User: The target is L-rhamnose mutarotase from Actinomycetes: MPRYCFSLQVRPDRMDEYVERHRAVWPEMLAALEETGWRNYSLFLREDGLLIGYVESDDLVAAQAAMAATEVNARWQADMAPYFTQLEGAPDEGNVPLREVFNLDDQITQLTSARSGVPDSLEGNL

The starting nanobody, numbered sequentially along its chain, is: QVQLVESGGGLVQPGGSLRLSCAASGFTFRNDAMTWVRQAPGKGPEWIAVIYIGGSTRRTDSTKGRFTISRDNAKNTLYLQMTSLKPEDTALYYCAKLSLYPSGEEYRGPGTQVTVSS

Backbone model:
Amino acid sequence: MPRYCFSLQVRPDRMDEYVERHRAVWPEMLAALEETGWRNYSLFLREDGLLIGYVESDDLVAAQAAMAATEVNARWQADMAPYFTQLEGAPDEGNVPLREVFNLDDQITQLTSARSGVPDSLEGNL
Amino acid sequence: QVQLVESGGGLVQPGGSLRLSCAASGFTFRNDAMTWVRQAPGKGPEWIAVIYIGGSTRRTDSTKGRFTISRDNAKNTLYLQMTSLKPEDTALYYCAKLSLYPSGEEYRGPGTQVTVSS
């Protein structure tokens, strides 16, 4: 399952509220995320408001589009708007994709395939 | 603040062409991946294409070869070039700045209607 990592800036003056709003995300929102194919999804927050997201999905773009169409997401977006608002005049960075530079399981798999002498289609990924 | 406004839709005969435009404002357009999505009556949304900040693109298999996404960062404008249109392409087409739910904001335009009928 493909892995994705992203960063996002949370307003430093709203971080505690942001964390509290994510402590118990609505059950209907959780069900929608599960049904639309978001797996092993975690959000990590640094003290300056840098948020790092990690998620696995077979088709992240399709999962994003399916979520965008749900009624629960429309309610979630409205409820979260005060915590998402960008400062006037500041660049809107949005979700910034981060490049994967290491994965242990992939490298162990490539090592095992090389020992067996069976070519791996991922040999060029380093 | 963030605004997305689509244009270029309309009624077209099968086999025809249209170019959809999405004017973006209120964010640094060149720093975001942008998406076209369509929704036919009575159906769920279907993503069409995405263009990443580096300019690479992905397209849904169902429209592969007929629809091309592009962007002009100097004009803050996203495009969808549609060719060889079919009746099953009839839908509301909108551009979007999609979120990584539940973490952040999404934005979408009101959409532009494309109707393919003889």
């Amino acid at each position: 399952m493909p892995r994705y990592c992203f960063s996002l800036q949370v307003r430093p003056d709203r971080m505690d509220e942001y964390v509290e709003r994510h402590r118990a995300v609505w059950p209907e929102m959780l069900a929608a995320l599960e049904e639309t194919g978001w797996r092993n999804y975690s959000l990590f927050l640094r003290e300056d408001g840098l948020l790092i997201g990690y998620v696995e999905s077979d088709d992240l773009v399709a999962a994003q589009a399916a979520m965008a169409a749900t009624e629960v997401n429309a309610r979630w977006q409205a409820d979260m708007a005060p915590y998402f608002t960008q400062l006037e005049g500041a660049p809107d960075e949005g979700n910034v994709p981060l490049r994967e530079v290491f994965n242990l399981d992939d490298q162990i798999t490539q090592l095992t395939s090389a020992r067996s002498g069976v070519p791996d289609s991922l040999e060029g990924n380093l | 603040q963030v605004q997305l406004v689509e244009s270029g839709g309309g009624l077209v005969q099968p086999g025809g062409s249209l170019r959809l435009s999405c004017a973006a404002s209120g964010f640094t357009f060149r720093n975001d991946a942008m998406t076209w999505v369509r929704q036919a009556p009575g159906k769920g949304p279907e993503w069409i294409a995405v263009i990443y900040i580096g300019g690479s693109t992905r397209r849904t298999d169902s429209t592969k070869g007929r629809f091309t996404i592009s962007r002009d960062n100097a004009k803050n404008t996203l495009y969808l070039q549609m060719t060889s249109l079919k009746p099953e392409d009839t839908a509301l087409y909108y551009c979007a700045k999609l979120s990584l739910y539940p973490s952040g904001e999404e934005y979408r335009g009101p959409g532009t209607q494309v109707t393919v009928s003889s």

All structures and outcomes here come from computation, not from binding measurements.

What happens with Tyr101 to Trp and Pro102 to Met in the nanobody's CDR3?

Reply: The candidate ranks worse than the start. Tyr101 originally lies against target Trp38, Gln64 and Met67, and Pro102 against target Leu33, Tyr41 and Trp76, both with backbone hydrogen bonds. No reliable pose emerges after the swaps, so poor fit of the larger side chains is only an inference.

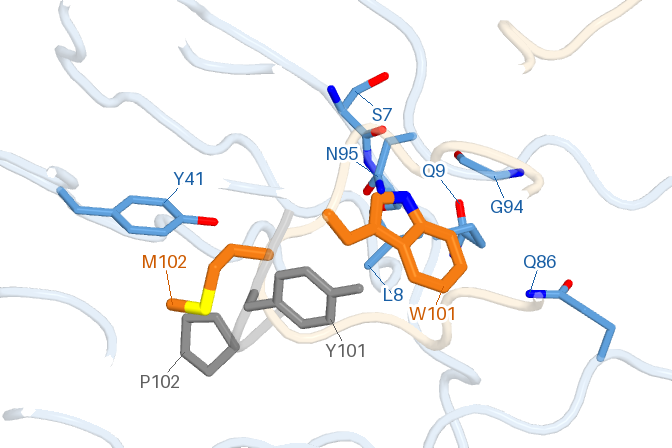
Tyr101 to Trp and Pro102 to Met are overlaid on the earlier pose near target Leu8, Tyr41 and Asn95, with old side chains gray, new ones orange and target residues blue. Dashes in these pictures mark polar contacts in a single prediction; a bond that most other predictions lack is treated as absent in the text.

User: What about Leu100 to Asn and Ser103 to Ala, also in CDR3?

Reply: Predicted affinity rises, making this the current lead. Asn100 keeps leucine's contact with target Phe6 and adds hydrogen bonds to target Gln64 and Asn95. Ala103 retains the backbone bond to target Tyr18 and touches target Phe6 as well as Leu43. An amide among polar partners and a methyl among nonpolar ones may outweigh losing binder Lys97's salt bridge.

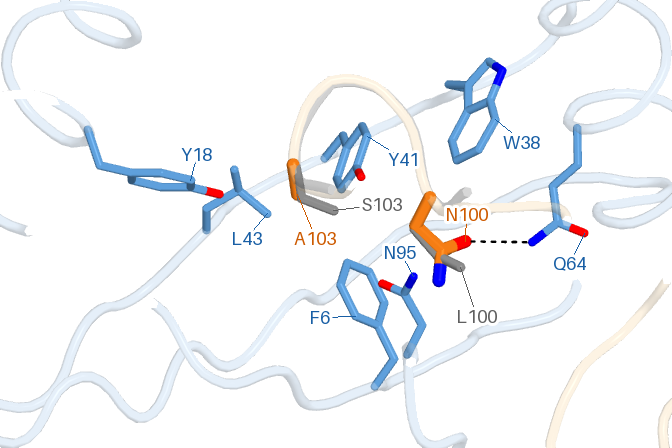
Leu100 to Asn and Ser103 to Ala appear with target Phe6, Tyr18, Gln64 and Asn95.

User: And Ile53 to Asp in CDR2, with Asn100 to Asp?

Reply: The modelled interaction gets weaker. Position 53 hardly meets the target either way. Asp100 keeps asparagine's contacts, though binder Ser99 loses its hydrogen bond to target Asn95. Burying a negative charge may be costly.

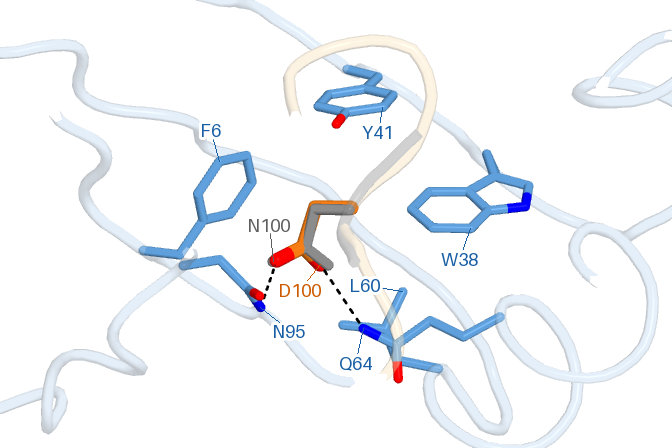
Asn100 to Asp is shown with target Phe6, Gln64 and Asn95.

User: How do Asp32 to Ser in CDR1 and Gly104 to Leu in CDR3 fare?

Reply: Predicted affinity falls sharply. Asp32 only grazes target Asn95, while Gly104's backbone bonds to target Gln77. The candidate cannot be placed confidently, perhaps because leucine lacks room.

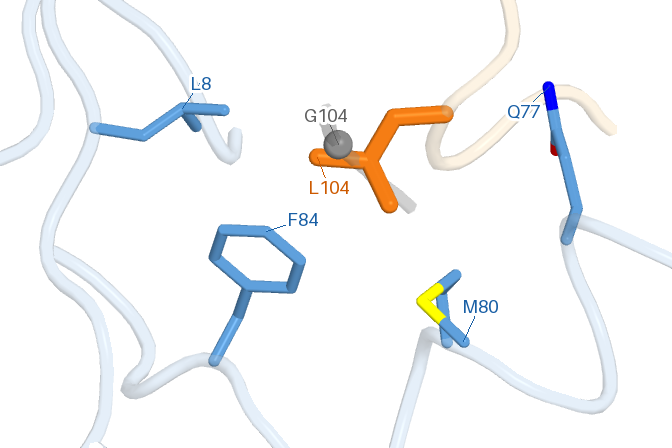
Gly104 to Leu appears with target Leu8, Gln77 and Phe84.

User: What about Asp32 to Thr with Ser99 to Thr in CDR3?

Reply: This pair ranks better and becomes the current lead. Thr32 has no lasting contact, and Thr99 merely brushes target Asn95, where serine made a hydrogen bond. Binder Val50 gains contact with target Ala65, but the contacts do not clearly explain the improvement.

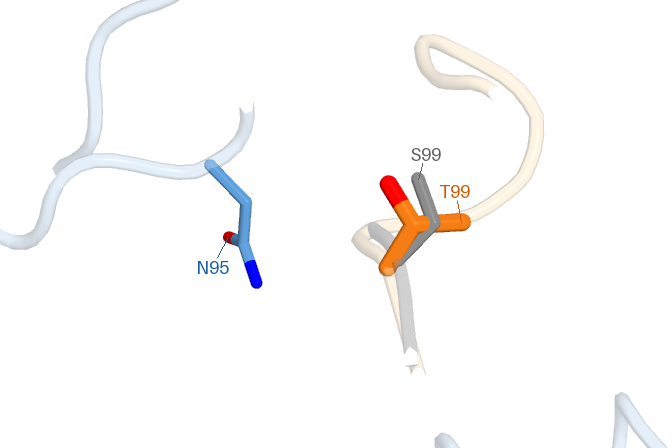
Ser99 to Thr is shown beside target Asn95.

User: And Ala33 to Asn in CDR1, with Thr99 to Val?

Reply: It underperforms the current lead in silico. Position 33 still touches target Val61, and Val99 rests more firmly against target Asn95. The cost may lie in CDR2, where Val50 and Tyr52 lose packing against target Ala65 and Asp59, respectively.

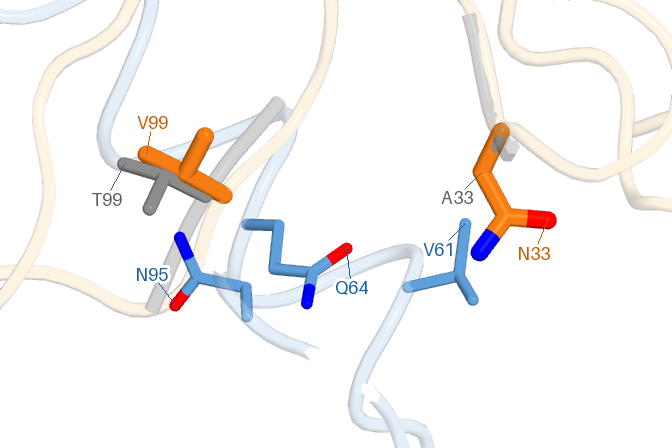
Thr99 to Val and Ala33 to Asn appear with target Val61, Gln64 and Asn95.

User: What do Tyr52 to Ser and Tyr101 to Trp do?

Reply: The modelled interaction gets much weaker. Ser52 loses tyrosine's hydrogen bond to target Asp59 and scarcely reaches target Val61. Trp101 leaves target Trp38, Gln64 and Ala68 for Met29, Trp76 and Gln77, suggesting the larger ring sits differently. Either swap could be responsible.

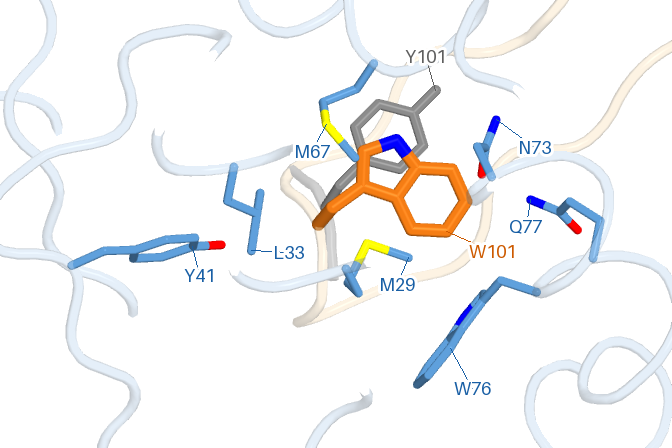
Tyr101 to Trp is shown among target Met29, Met67, Trp76 and Gln77.

User: How about Tyr52 to Leu with Thr99 to Leu?

Reply: Predicted affinity falls. Leu52 keeps contact with target Val61 but has no hydroxyl for target Asp59, a plausible cost. Position 99 remains loosely engaged, and binder Tyr101 loses contact with target Trp38.

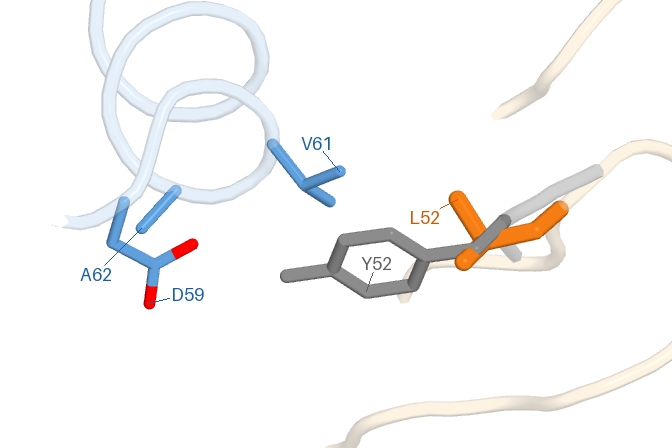
Tyr52 to Leu appears with target Asp59, Val61 and Ala62.

User: And Phe27 to Asn in CDR1, with Pro102 to Tyr?

Reply: The candidate ranks far worse and has no dependable pose. Phe27 only skims target Asp92, whereas Pro102 makes backbone bonds to target His22 and Trp76. Proline's compact, rigid ring may shape the loop for those bonds.

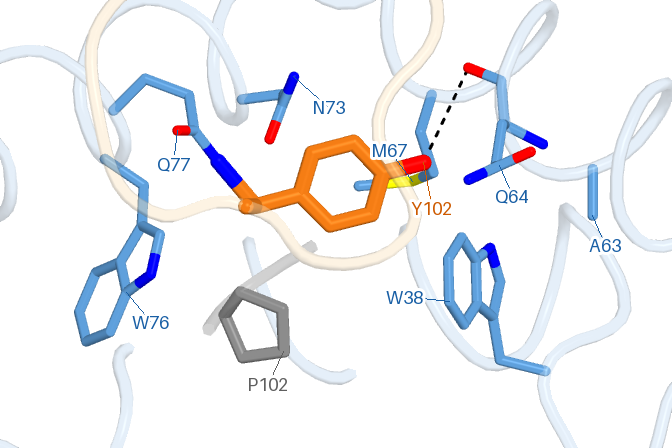
Pro102 to Tyr is shown with target Trp38, Met67 and Trp76.

User: What about Arg58 to Ile in CDR2 and Glu106 to Leu in CDR3?

Reply: Predicted affinity falls steeply. Arg58 forms a salt bridge with target Asp59, and Glu106 hydrogen-bonds to target Asn73. The new pose is uncertain, but neither hydrocarbon side chain could make those bonds.

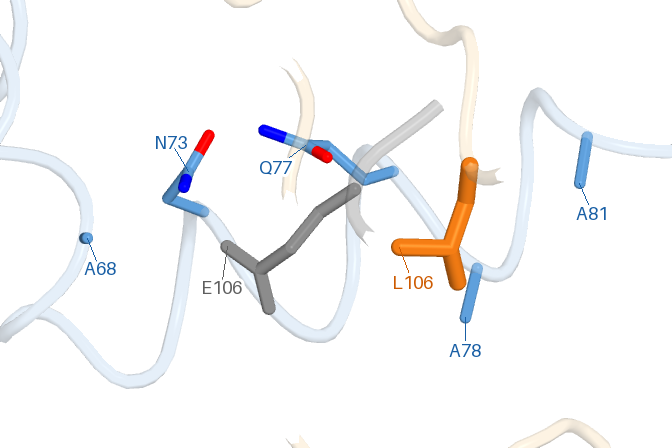
Glu106 to Leu appears with target Ala68, Asn73 and Gln77.

User: And Val50 to Met with Gly104 to Trp?

Reply: This underperforms heavily in silico. In the current lead, Val50 sits against target Val61 and Ala65, and Gly104 bonds to target Gln77. Extra bulk could crowd either spot, though there is no trustworthy pose to check.

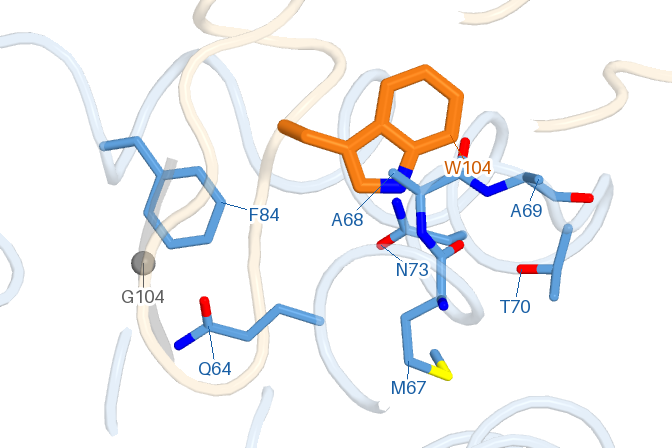
Gly104 to Trp is overlaid on the earlier pose, with target Met67, Asn73 and Phe84.

User: How do Glu105 to Tyr and Glu106 to Thr fare in CDR3?

Reply: They rank far worse. Tyr105 extends contact beyond target Phe84 to Met80, Ala81 and Thr85. Thr106 trades the hydrogen bond to target Asn73 for one to Gln77. Glutamate's reach or charge at 106 may matter more than the added packing.

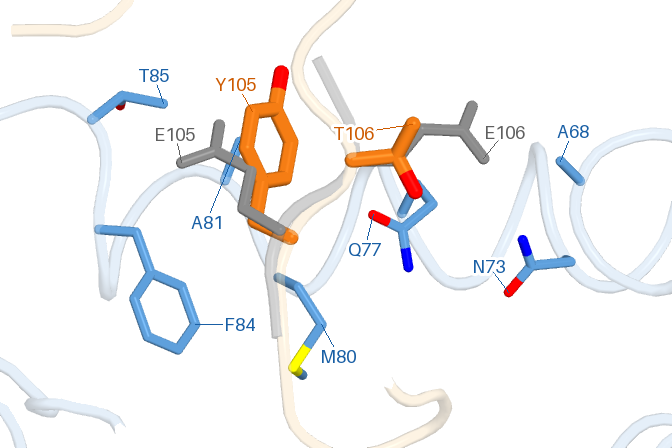
Glu105 to Tyr and Glu106 to Thr appear with target Asn73, Gln77 and Phe84.

User: What about Lys97 to Leu and Leu98 to Tyr, at the start of CDR3?

Reply: The modelled interaction weakens greatly, leaving no reliable pose. In the current lead, Lys97 again pairs with target Asp92, and Leu98 rests against target Gln64 and Ala65. Lost charge or added bulk could explain it.

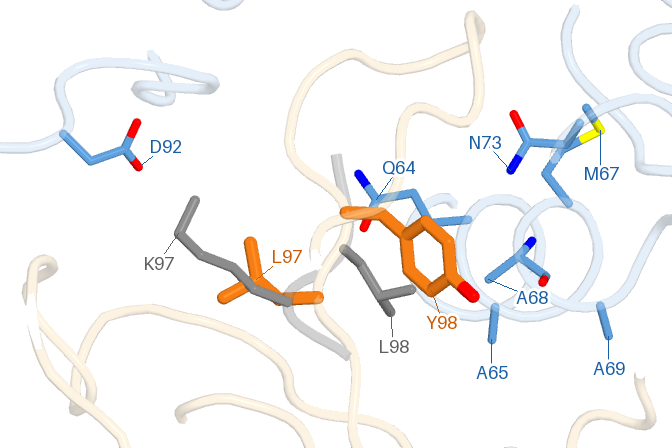
Leu98 to Tyr and Lys97 to Leu are overlaid on the earlier pose, with target Gln64, Ala65 and Asp92.

User: And Tyr52 to Phe with Gly104 to Ala?

Reply: Predicted affinity falls a long way. Phe52 still touches target Val61 but loses the hydrogen bond to target Asp59, while Ala104 loses the backbone bond to target Gln77. Even a methyl may disturb this stretch of loop, though the swaps' effects cannot be separated.

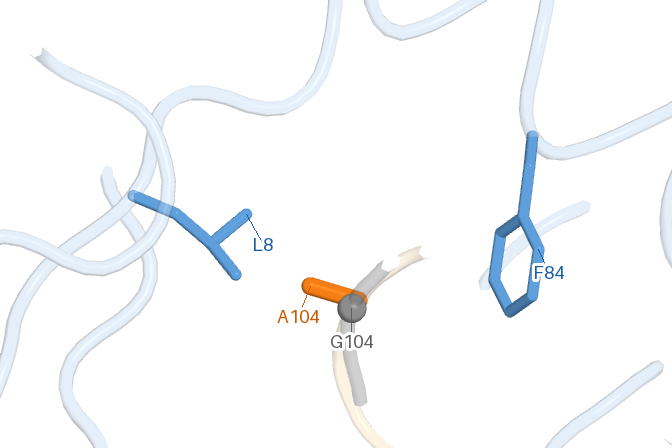
Gly104 to Ala is shown with target Leu8 and Phe84.

User: What do Thr32 to Tyr and Glu105 to Arg do?

Reply: The modelled interaction gets stronger, and this becomes the current lead. Where threonine had no stable contact, Tyr32 hydrogen-bonds to the backbone of target Asp92, and binder Thr28 gains bonds to that residue too. Arg105 touches target Phe84 as glutamate did. The new CDR1 bonds plausibly help, but neither swap is tested alone.

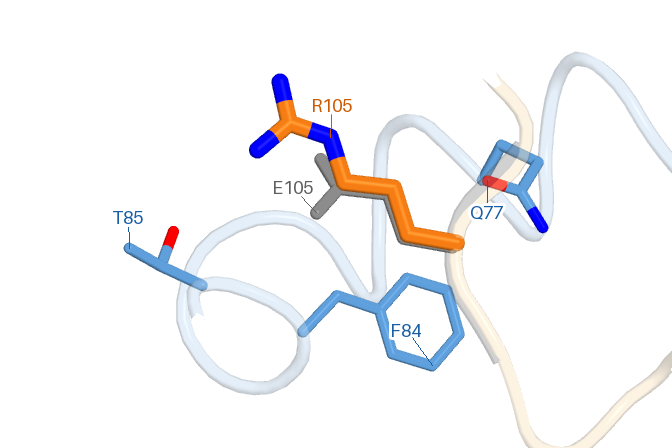
Glu105 to Arg appears with target Gln77, Phe84 and Thr85.

User: How about Tyr32 to Ser with Gly104 to Gln?

Reply: It ranks far worse. The shorter Ser32 loses the bond to target Asp92. Gln104 contacts target Leu8 and Asn95 but gives up the backbone bond to target Gln77. Both losses may contribute.

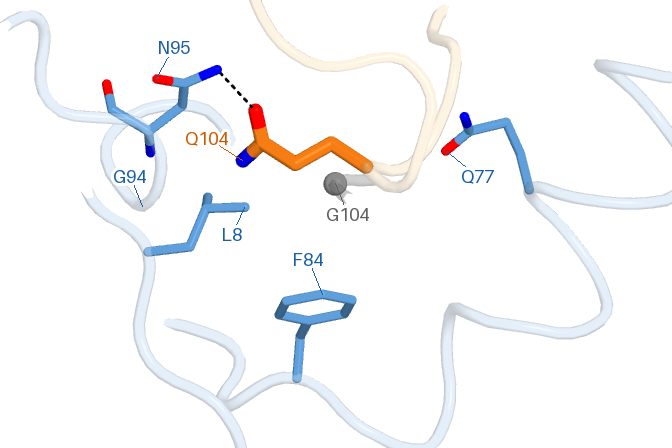
Gly104 to Gln is shown with target Leu8, Gln77 and Asn95.

User: Which candidate is best overall?

Reply: The one carrying Asp32 to Tyr, Ser99 to Thr, Leu100 to Asn, Ser103 to Ala and Glu105 to Arg. It ranks far better than the start, with a confidently predicted interface.

Its sequence is: QVQLVESGGGLVQPGGSLRLSCAASGFTFRNYAMTWVRQAPGKGPEWIAVIYIGGSTRRTDSTKGRFTISRDNAKNTLYLQMTSLKPEDTALYYCAKLTNYPAGREYRGPGTQVTVSS

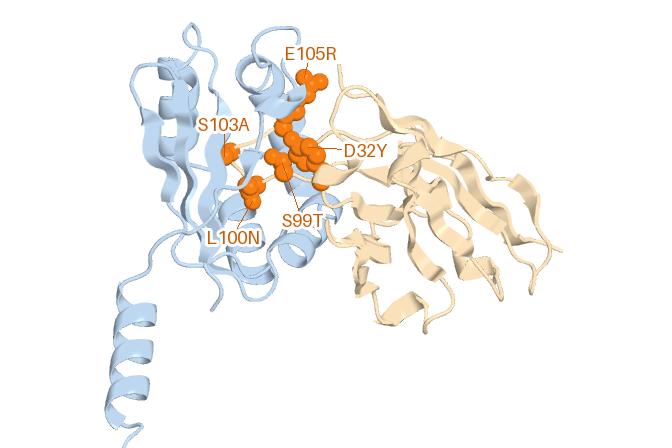
The final complex shows the target pale blue and the binder pale orange, with side chains that differ from the start as orange spheres.

User: What does this target want from a binder?

Reply: The predictions favor a closely fitted CDR3, although paired swaps make each preference an inference. Its core is a neutral amide at 100 for target Gln64 and Asn95, Tyr101 and Pro102 against the target's aromatic residues, a small Ala103 beside target Leu43, and Gly104 bonding to target Gln77.

Around it, they favor Leu98 against target Ala65 and polar side chains with reach: Glu106 for target Asn73, Tyr52 and Arg58 for target Asp59, and Tyr32 for target Asp92. Thr99 and Arg105 are carried along, with unclear individual value.

They argue against replacing Gly104, enlarging 98, 101 or 102, putting a negative charge at 100, or removing the bonding groups at 52, 58 and 106. Extra packing alone does not ensure higher predicted affinity.